Design review: a nanobody against an MmcQ/YjbR family DNA-binding protein

The target was an MmcQ/YjbR family DNA-binding protein, and the sequence used may be only one domain of it. The binder was a nanobody of 115 residues. Structures and changes in binding alike were computed, not measured, so whether any of these designs really binds is unknown. Numbering is sequential along each chain as shown, not an antibody scheme.

Target sequence: MASAESFTRIAIALPDTVSAPHFDRTAFRVKRIFATLAGDGLSANIKFELDEQEFKCQLAPDLFQAIDNGWGRQGWTTMWLAPATDEDVQAALRMAHGHALGPAKKKR

Starting binder sequence: EVQLVESGGGLVQAGESLRLSCAASGSISRFRIAGWYRQPPGKQREGVAAINRRGNTMYAESVKGRFAISKANAKNTVYLQMNSLRPEDTAVYYCKVRIGDDYYWGQGTQVTVSS

Predicted complex (target, then binder):
């Protein structure tokens, strides 16, 4: 069972990752923020590519739901920590971290 | 244009294994994501497994621990190793890949798992 503590430990262990307070959440970033942890420790928001978001939400709907707004349409996805294993958290964070190291996608 | 050819399907007994291959006819060194979907008889097509360019994998809960997706970029091929097969795994299996902004589908290969 994953927790706010294990989520944080796994996120910080990823290369070049720093954390910082962000309102009532904790943000994790390299070039860009790729994850935030809710203040209550029950969930996290993680940014995936849209194809990955679709797969995760379809394949593991108890763990992942796209955020129901424009952030969700950009790939931001809620992950629930209680039903997750630390292995689930590590896999999700590695995926999002890898994309955040690359250049931002631009319109034009 | 990329063509995908699936192979490795067939009729097997429950508990046996199969390995599906999805060979691409063009350059695939830059798959963004590749995956396997299946359509069970009388049901909607569902995702089974996916692998991104970095090698991160994703699985449906029903196959986790039994199936393994992989790819060999040098061979332009995506694989699905299916172990401990169950009758519920009976379906037409489709390969789907994304190269650039385009998606490509295979024609499908039948997997039938009998009791």
């Amino acid at each position: 069972m994953a927790s706010a503590e294990s989520f944080t430990r796994i996120a910080i262990a990823l290369p070049d990752t720093v954390s910082a307070p962000h309102f009532d959440r904790t943000a994790f970033r390299v070039k860009r923020i790729f994850a935030t942890l809710a203040g209550d420790g029950l969930s996290a928001n993680i940014k995936f590519e849209l194809d990955e978001q679709e797969f995760k939400c379809q394949l593991a709907p108890d763990l992942f739901q796209a955020i129901d707004n424009g952030w969700g349409r950009q790939g931001w996805t809620t992950m629930w920590l209680a039903p997750a294993t630390d292995e689930d958290v590590q896999a999700a964070l590695r995926m999002a971290h890898g994309h955040a190291l690359g250049p931002a996608k631009k319109k034009r | 244009e990329v063509q995908l050819v699936e192979s490795g399907g067939g009729l097997v007994q429950a508990g046996e294994s199969l390995r599906l291959s999805c060979a691409a006819s063009g350059s695939i060194s830059r798959f963004r994501i590749a995956g396997w979907y299946r359509q069970p008889p009388g049901k909607q097509r569902e995702g089974v497994a996916a692998i991104n360019r970095r090698g991160n994998t994703m699985y449906a809960e029903s196959v986790k621990g039994r199936f393994a997706i992989s790819k060999a970029n040098a061979k332009n091929t995506v694989y699905l190793q299916m172990n401990s097969l169950r009758p519920e795994d009976t379906a037409v299996y489709y390969c789907k890949v994304r190269i650039g902004d385009d998606y490509y589908w295979g024609q499908g290969t039948q997997v039938t798992v009998s009791s």

The starting design sat on a largely acidic helical stretch of the target, around D51 to F55, and reached across to a second helical patch at M95 and G98. From CDR1, I33 packed on target D51, while R32 sat near K105, a like charge. In CDR2, A50 packed on F55, N52 hydrogen-bonded to E52, R54 lay on G98 and bonded to its backbone, N56 packed on M95, and M58 spread over E52, F55, K56 and M95. In CDR3, R98 made a salt bridge with D51, and Y103 hydrogen-bonded to the same residue. Framework residues helped at the edges: Y37 packed on F55, and K64 paired with D88. Each candidate below was built on the best design so far, called the parent.

The first candidate carried A50P + N52I, both in CDR2. In the parent, A50 packed on target F55 and N52 hydrogen-bonded to E52. Here's my read on A50P + N52I: probably a loss in predicted affinity, so the parent stayed. The modelled position of the edited loop was too uncertain to read new contacts from. One plausible factor is that isoleucine cannot replace asparagine's side-chain hydrogen bond to E52, but the edits came together and their shares can't be separated.

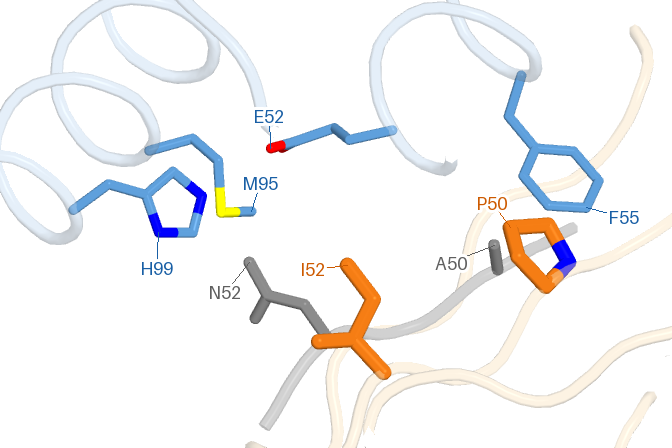
Close-up of A50P + N52I, with the old side chains gray, the new ones orange and target residues E52, F55, M95 and H99 blue. Throughout, dashed lines are the polar contacts of just the one model drawn; some don't hold up in repeat predictions, and the text doesn't count them.

Next came Y59I + D101L. Y59, at the end of CDR2, only grazed target L59, and D101 in CDR3 had no lasting contact with the target. Y59I + D101L was predicted to leave the binder's hold on the target about as it was, and the parent was kept. I59 still only grazed L59, and L101 still touched nothing steadily. With so little contact before or after, a small effect is unsurprising, though the pair can't show what either edit does alone.

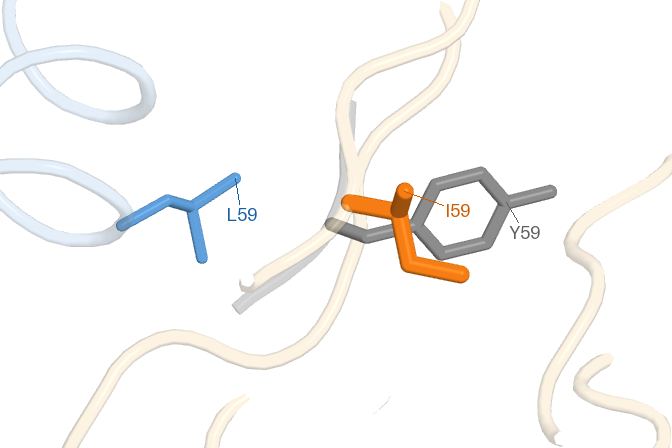
Close-up of Y59I, with target residue L59 drawn.

The next candidate, R54F + N56L, changed two CDR2 residues facing the second helical patch. R54 packed on target G98 and hydrogen-bonded to its backbone, and N56 packed on M95. The R54F + N56L pair was predicted to boost affinity for the target, and it became the new parent. F54 now lay on G98 and H99, and L56 covered R94 as well as M95. Neighboring R53 also gained a salt bridge with E49 and a hydrogen bond to H99. Larger nonpolar surface beside M95 probably helped, but the credit belongs to the pair.

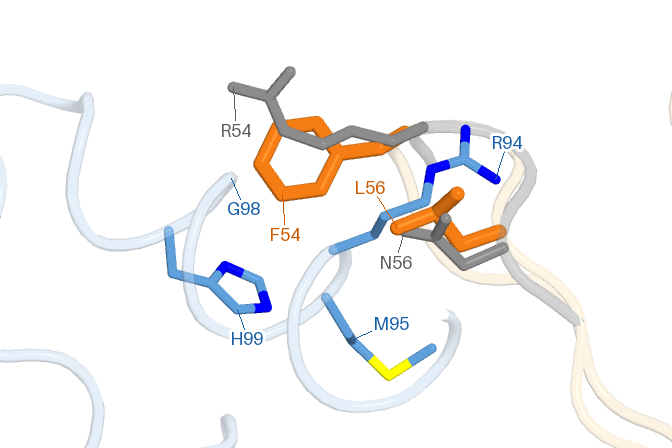
Close-up of R54F + N56L, with target residues R94, M95, G98 and H99 drawn.

I33F followed, a single edit in CDR1, where I33 packed on target D51. The interface with the target after I33F was expected to be far more stable, a large predicted gain, and F33 was carried forward. The phenylalanine packed on F55 as well as D51. Elsewhere, the backbone of G47 gained a hydrogen bond to Q58 and R98 a salt bridge with E49, while R53 lost its bonds to E49 and H99, and K64 its pairing with D88. The likeliest reason is that the larger aromatic side chain could reach the aromatic F55.

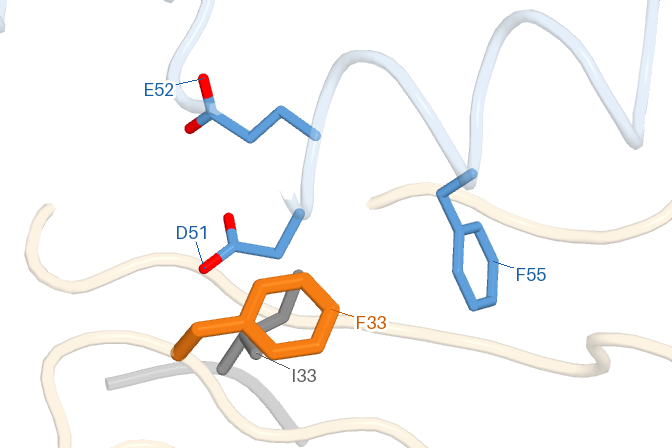
Close-up of I33F, with target residues D51, E52 and F55 drawn.

D102E then lengthened an acidic side chain in CDR3. D102 had no steady contact with the target. Consequence of D102E: binding preserved, by prediction, with no meaningful difference from the parent, which stayed in place. E102 made no steady contact either. Keeping the charge and adding a little length at a spot that does not engage the target would be expected to change little.

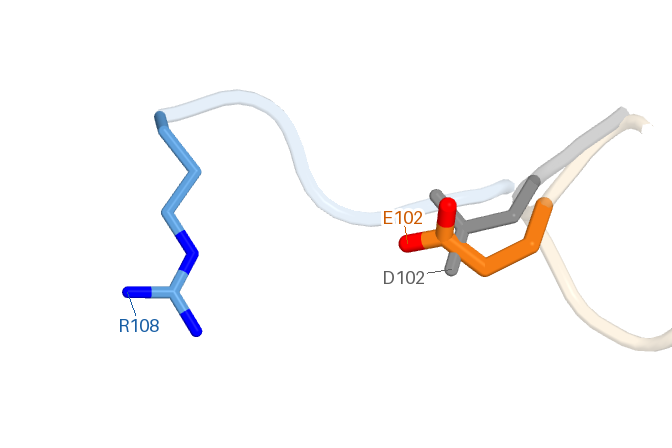
Close-up of D102E, with target residue R108 drawn.

M58D changed a central CDR2 residue. M58 packed on target E52, F55, K56 and M95. My read on M58D: probably no real difference in predicted affinity, so the parent was kept. D58 still packed on F55 and K56 and gained a salt bridge with K56, but it no longer covered E52 or M95. The new charge pairing probably offset the lost nonpolar packing.

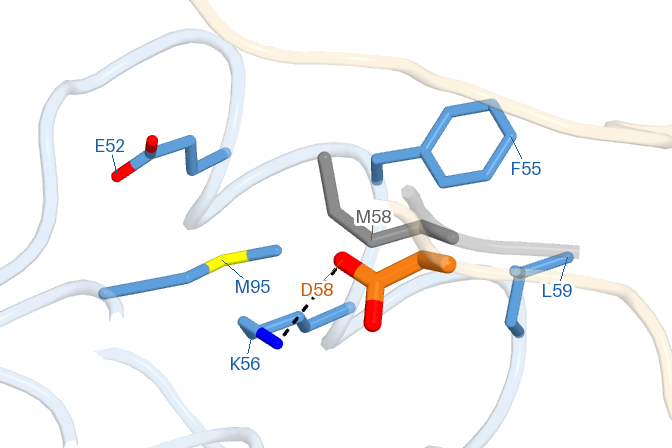
Close-up of M58D, with target residues E52, F55, K56, L59 and M95 drawn.

L56P tested one of the positions changed earlier in CDR2, where L56 packed on target R94 and M95. L56P was predicted to leave the binder's hold on the target much looser, and it was not adopted. P56 still packed on R94 and M95, so the direct contacts don't account for the size of the drop. Elsewhere, G47 lost its backbone hydrogen bond to Q58 and K96 its salt bridge with E54, while K64 regained its pairing with D88. Proline restricts the backbone, which may have disturbed how the loop supports the rest of the interface.

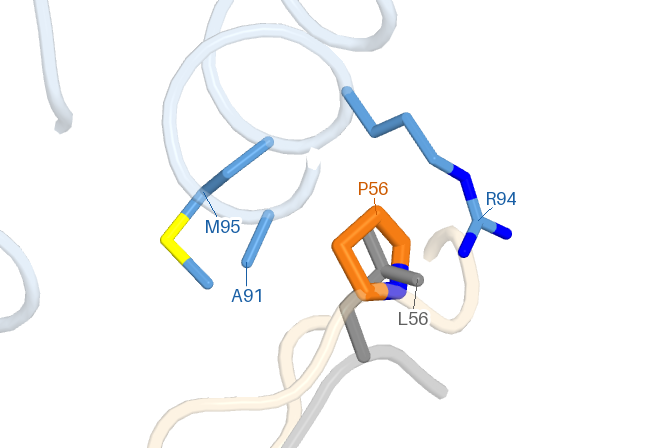
Close-up of L56P, with target residues A91, R94 and M95 drawn.

A50S added one hydroxyl group in CDR2, at the alanine that packed on target F55. The A50S mutation was predicted to compromise affinity for the target, and the parent stayed. S50 packed on F55 just as A50 had, so the listed contacts show no difference. A polar group set against an aromatic ring, without a new hydrogen bond in return, is a plausible cost.

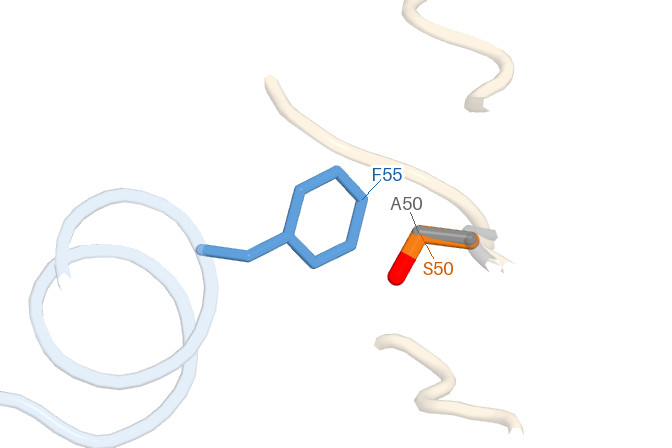
Close-up of A50S, with target residue F55 drawn.

T57F put a large aromatic residue in CDR2, where T57 made only marginal contact with target M95. The interface after T57F was predicted to be less stable than the parent's, so the edit was dropped. F57 made no better contact with M95 than threonine had. The contacts don't explain the loss; they show only that the added bulk found no new partner.

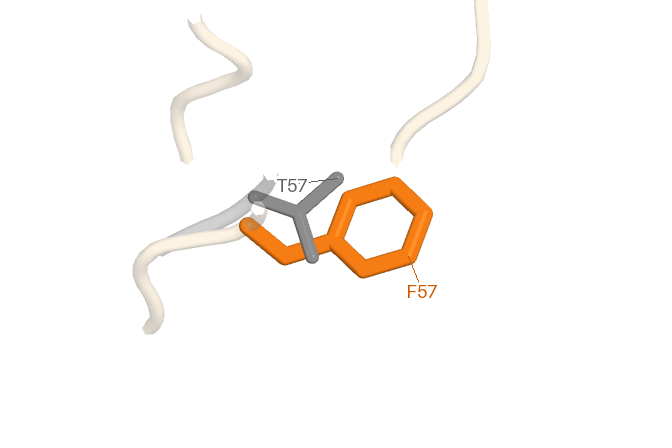
Close-up of T57F, where no target residue is close enough to be drawn.

A50Y returned to the alanine on target F55, this time with a much larger side chain. Consequence of A50Y: much weaker binding, by prediction, and the parent was retained. This came despite a longer list of contacts: Y50 packed on E52, F55 and M95 and hydrogen-bonded to K56. M58, meanwhile, gave up M95 and packed on L59 instead. The likely reason is crowding, with tyrosine's bulk displacing neighbors from a place that suited a small residue.

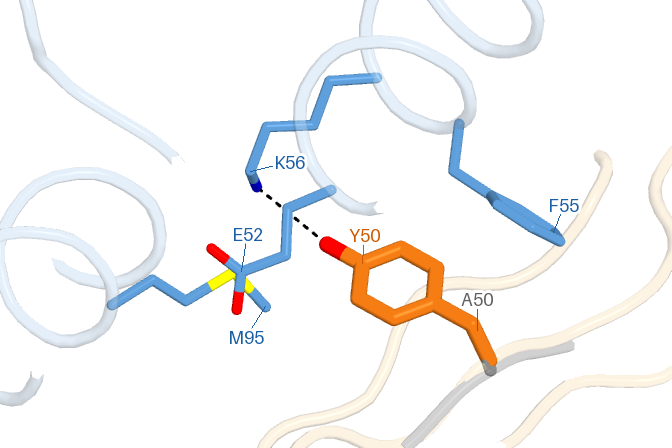
Close-up of A50Y, with target residues E52, F55, K56 and M95 drawn.

M58D + Y59V brought back the aspartate at 58 alongside a smaller residue next door. In the parent, M58 packed on target E52, F55, K56 and M95, and Y59 only grazed L59. My read on M58D + Y59V: probably a gain in predicted affinity, and the pair became the new parent. D58 packed on F55 and K56 and formed the salt bridge with K56, while V59 still only grazed L59. M58D alone had made no real difference, so the gain seems to need Y59V, either by itself or in combination. The contacts at 59 don't show why.

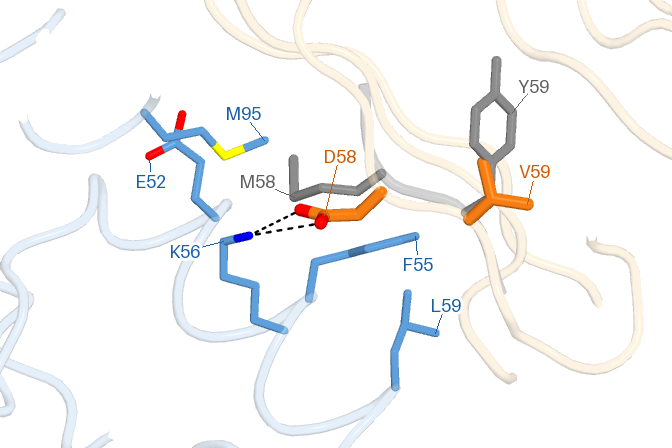
Close-up of M58D + Y59V, with target residues E52, F55, K56, L59 and M95 drawn.

F33G + F54Y altered both phenylalanines introduced earlier. In this parent, F33 packed on target D51 and F54 on G98 and H99. F33G + F54Y was predicted to leave the binder's hold far looser than the parent's, and neither edit was kept. G33 had only slight contact with D51, Y54 kept its packing on G98 and H99, and Y103 lost its hydrogen bond to D51. Losing the whole side chain at 33 is the likelier cause, but F54Y was not tested alone.

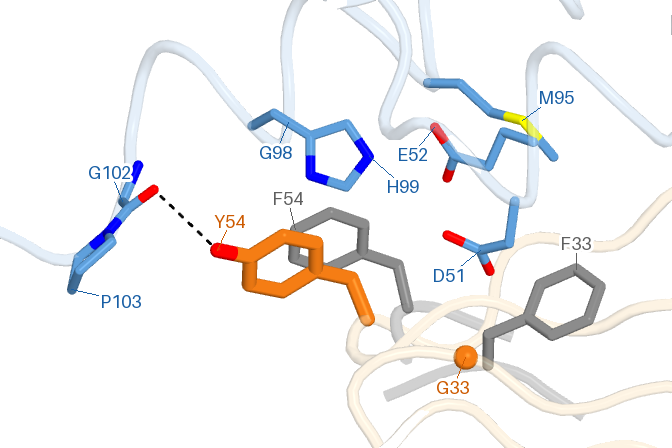
Close-up of F33G + F54Y, with target residues D51, E52, M95, G98, H99, G102 and P103 drawn.

R30S removed a positive charge from CDR1, at a residue with no steady contact with the target. The R30S mutation was predicted to spare affinity, with about the same result as the parent, which remained. S30 made no steady contact either. The charge at 30 was probably too poorly engaged to matter much.

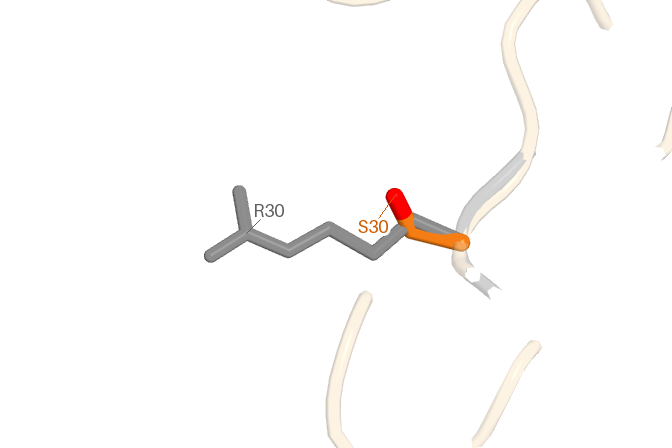
Close-up of R30S, where no target residue is close enough to be drawn.

D58N swapped the CDR2 aspartate for its uncharged counterpart. D58 packed on target F55 and K56 and held a salt bridge with K56. The interface after D58N was predicted to be far less stable, so D58 stayed. N58 kept the packing and made a hydrogen bond to K56 in place of the salt bridge. Asparagine has neither aspartate's charge to pair with the lysine nor the broad nonpolar surface methionine once offered here, which probably explains the loss.

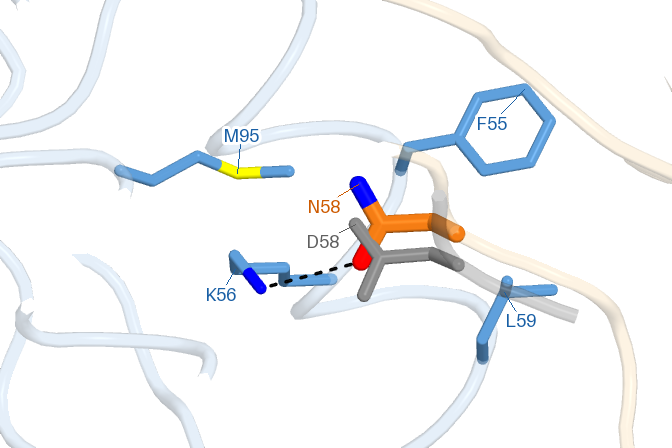
Close-up of D58N, with target residues F55, K56, L59 and M95 drawn.

F54L tested the CDR2 phenylalanine that packed on target G98 and H99. Consequence of F54L: weakened binding, by prediction, and the parent was kept. L54 packed on the same two residues, so the contact list alone doesn't separate them. Leucine lacks the flat aromatic ring, which may have suited the surface at G98 and H99 better.

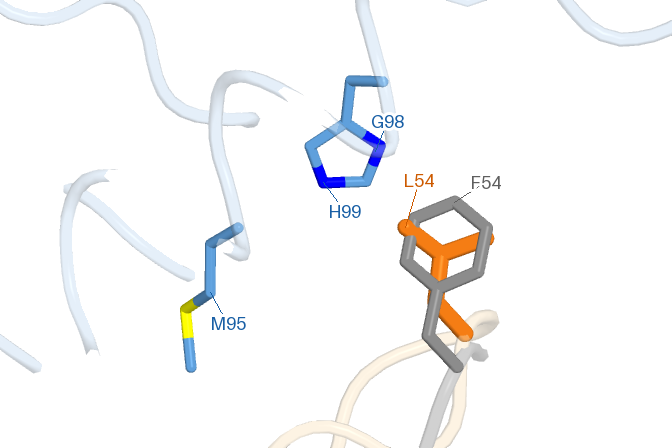
Close-up of F54L, with target residues M95, G98 and H99 drawn.

Y103A cut a CDR3 tyrosine back to a methyl group. Y103 packed on target D51 and hydrogen-bonded to it. My read on Y103A: probably a gain in predicted affinity, and it replaced the parent. A103 had no steady contact, but K96 formed a salt bridge with D51, R98 packed on D51, and F33 reached E52. R98 gave up its salt bridge with E49. A plausible reason is that removing the tyrosine opened D51 to the positively charged K96.

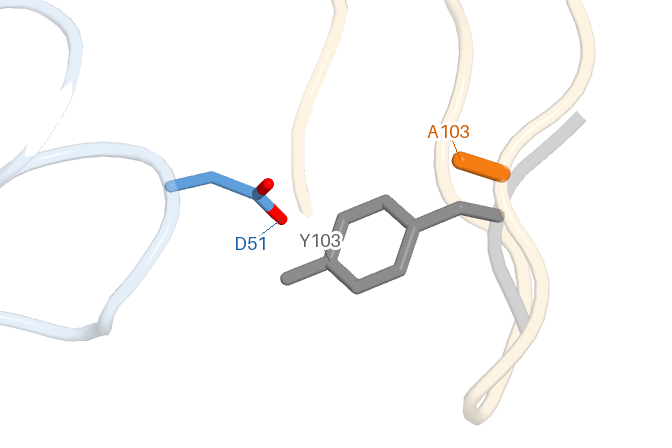
Close-up of Y103A, with target residue D51 drawn.

That candidate was the best of the series, and its predicted binding was far stronger than the starting design's. It carried I33F, R54F, N56L, M58D, Y59V and Y103A.

Final binder sequence: EVQLVESGGGLVQAGESLRLSCAASGSISRFRFAGWYRQPPGKQREGVAAINRFGLTDVAESVKGRFAISKANAKNTVYLQMNSLRPEDTAVYYCKVRIGDDAYWGQGTQVTVSS

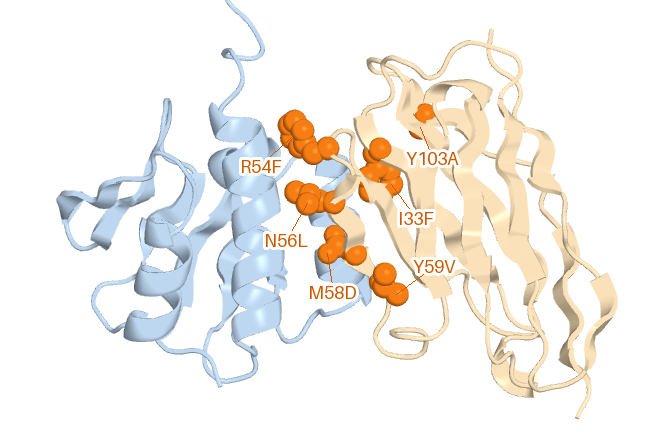
The whole final complex, with the target pale blue, the binder pale orange and the side chains that differ from the start shown as orange spheres.

For this target, the predictions favor an aromatic residue at 33 against D51, E52 and F55, where phenylalanine clearly outdid isoleucine. They favor phenylalanine over leucine at 54, beside G98 and H99, and leucine over proline at 56, on R94 and M95. Position 50, facing F55, calls for something small and nonpolar: serine cost affinity and tyrosine cost much more, while proline was tried only alongside N52I. At 58, aspartate pairs with K56 and asparagine is best avoided; the benefit of aspartate appeared only together with valine at 59. The target's acidic stretch suits positive side chains, with K96 and R98 on D51 and R32 on E49 in the final model, and a small residue at 103 seems to leave room for them. N52 bonds to E52 and is worth keeping, though it was never tested alone. Extra bulk at 57 is unfavorable for reasons the contacts don't show, while 30 and 102 look tolerant of the changes tried.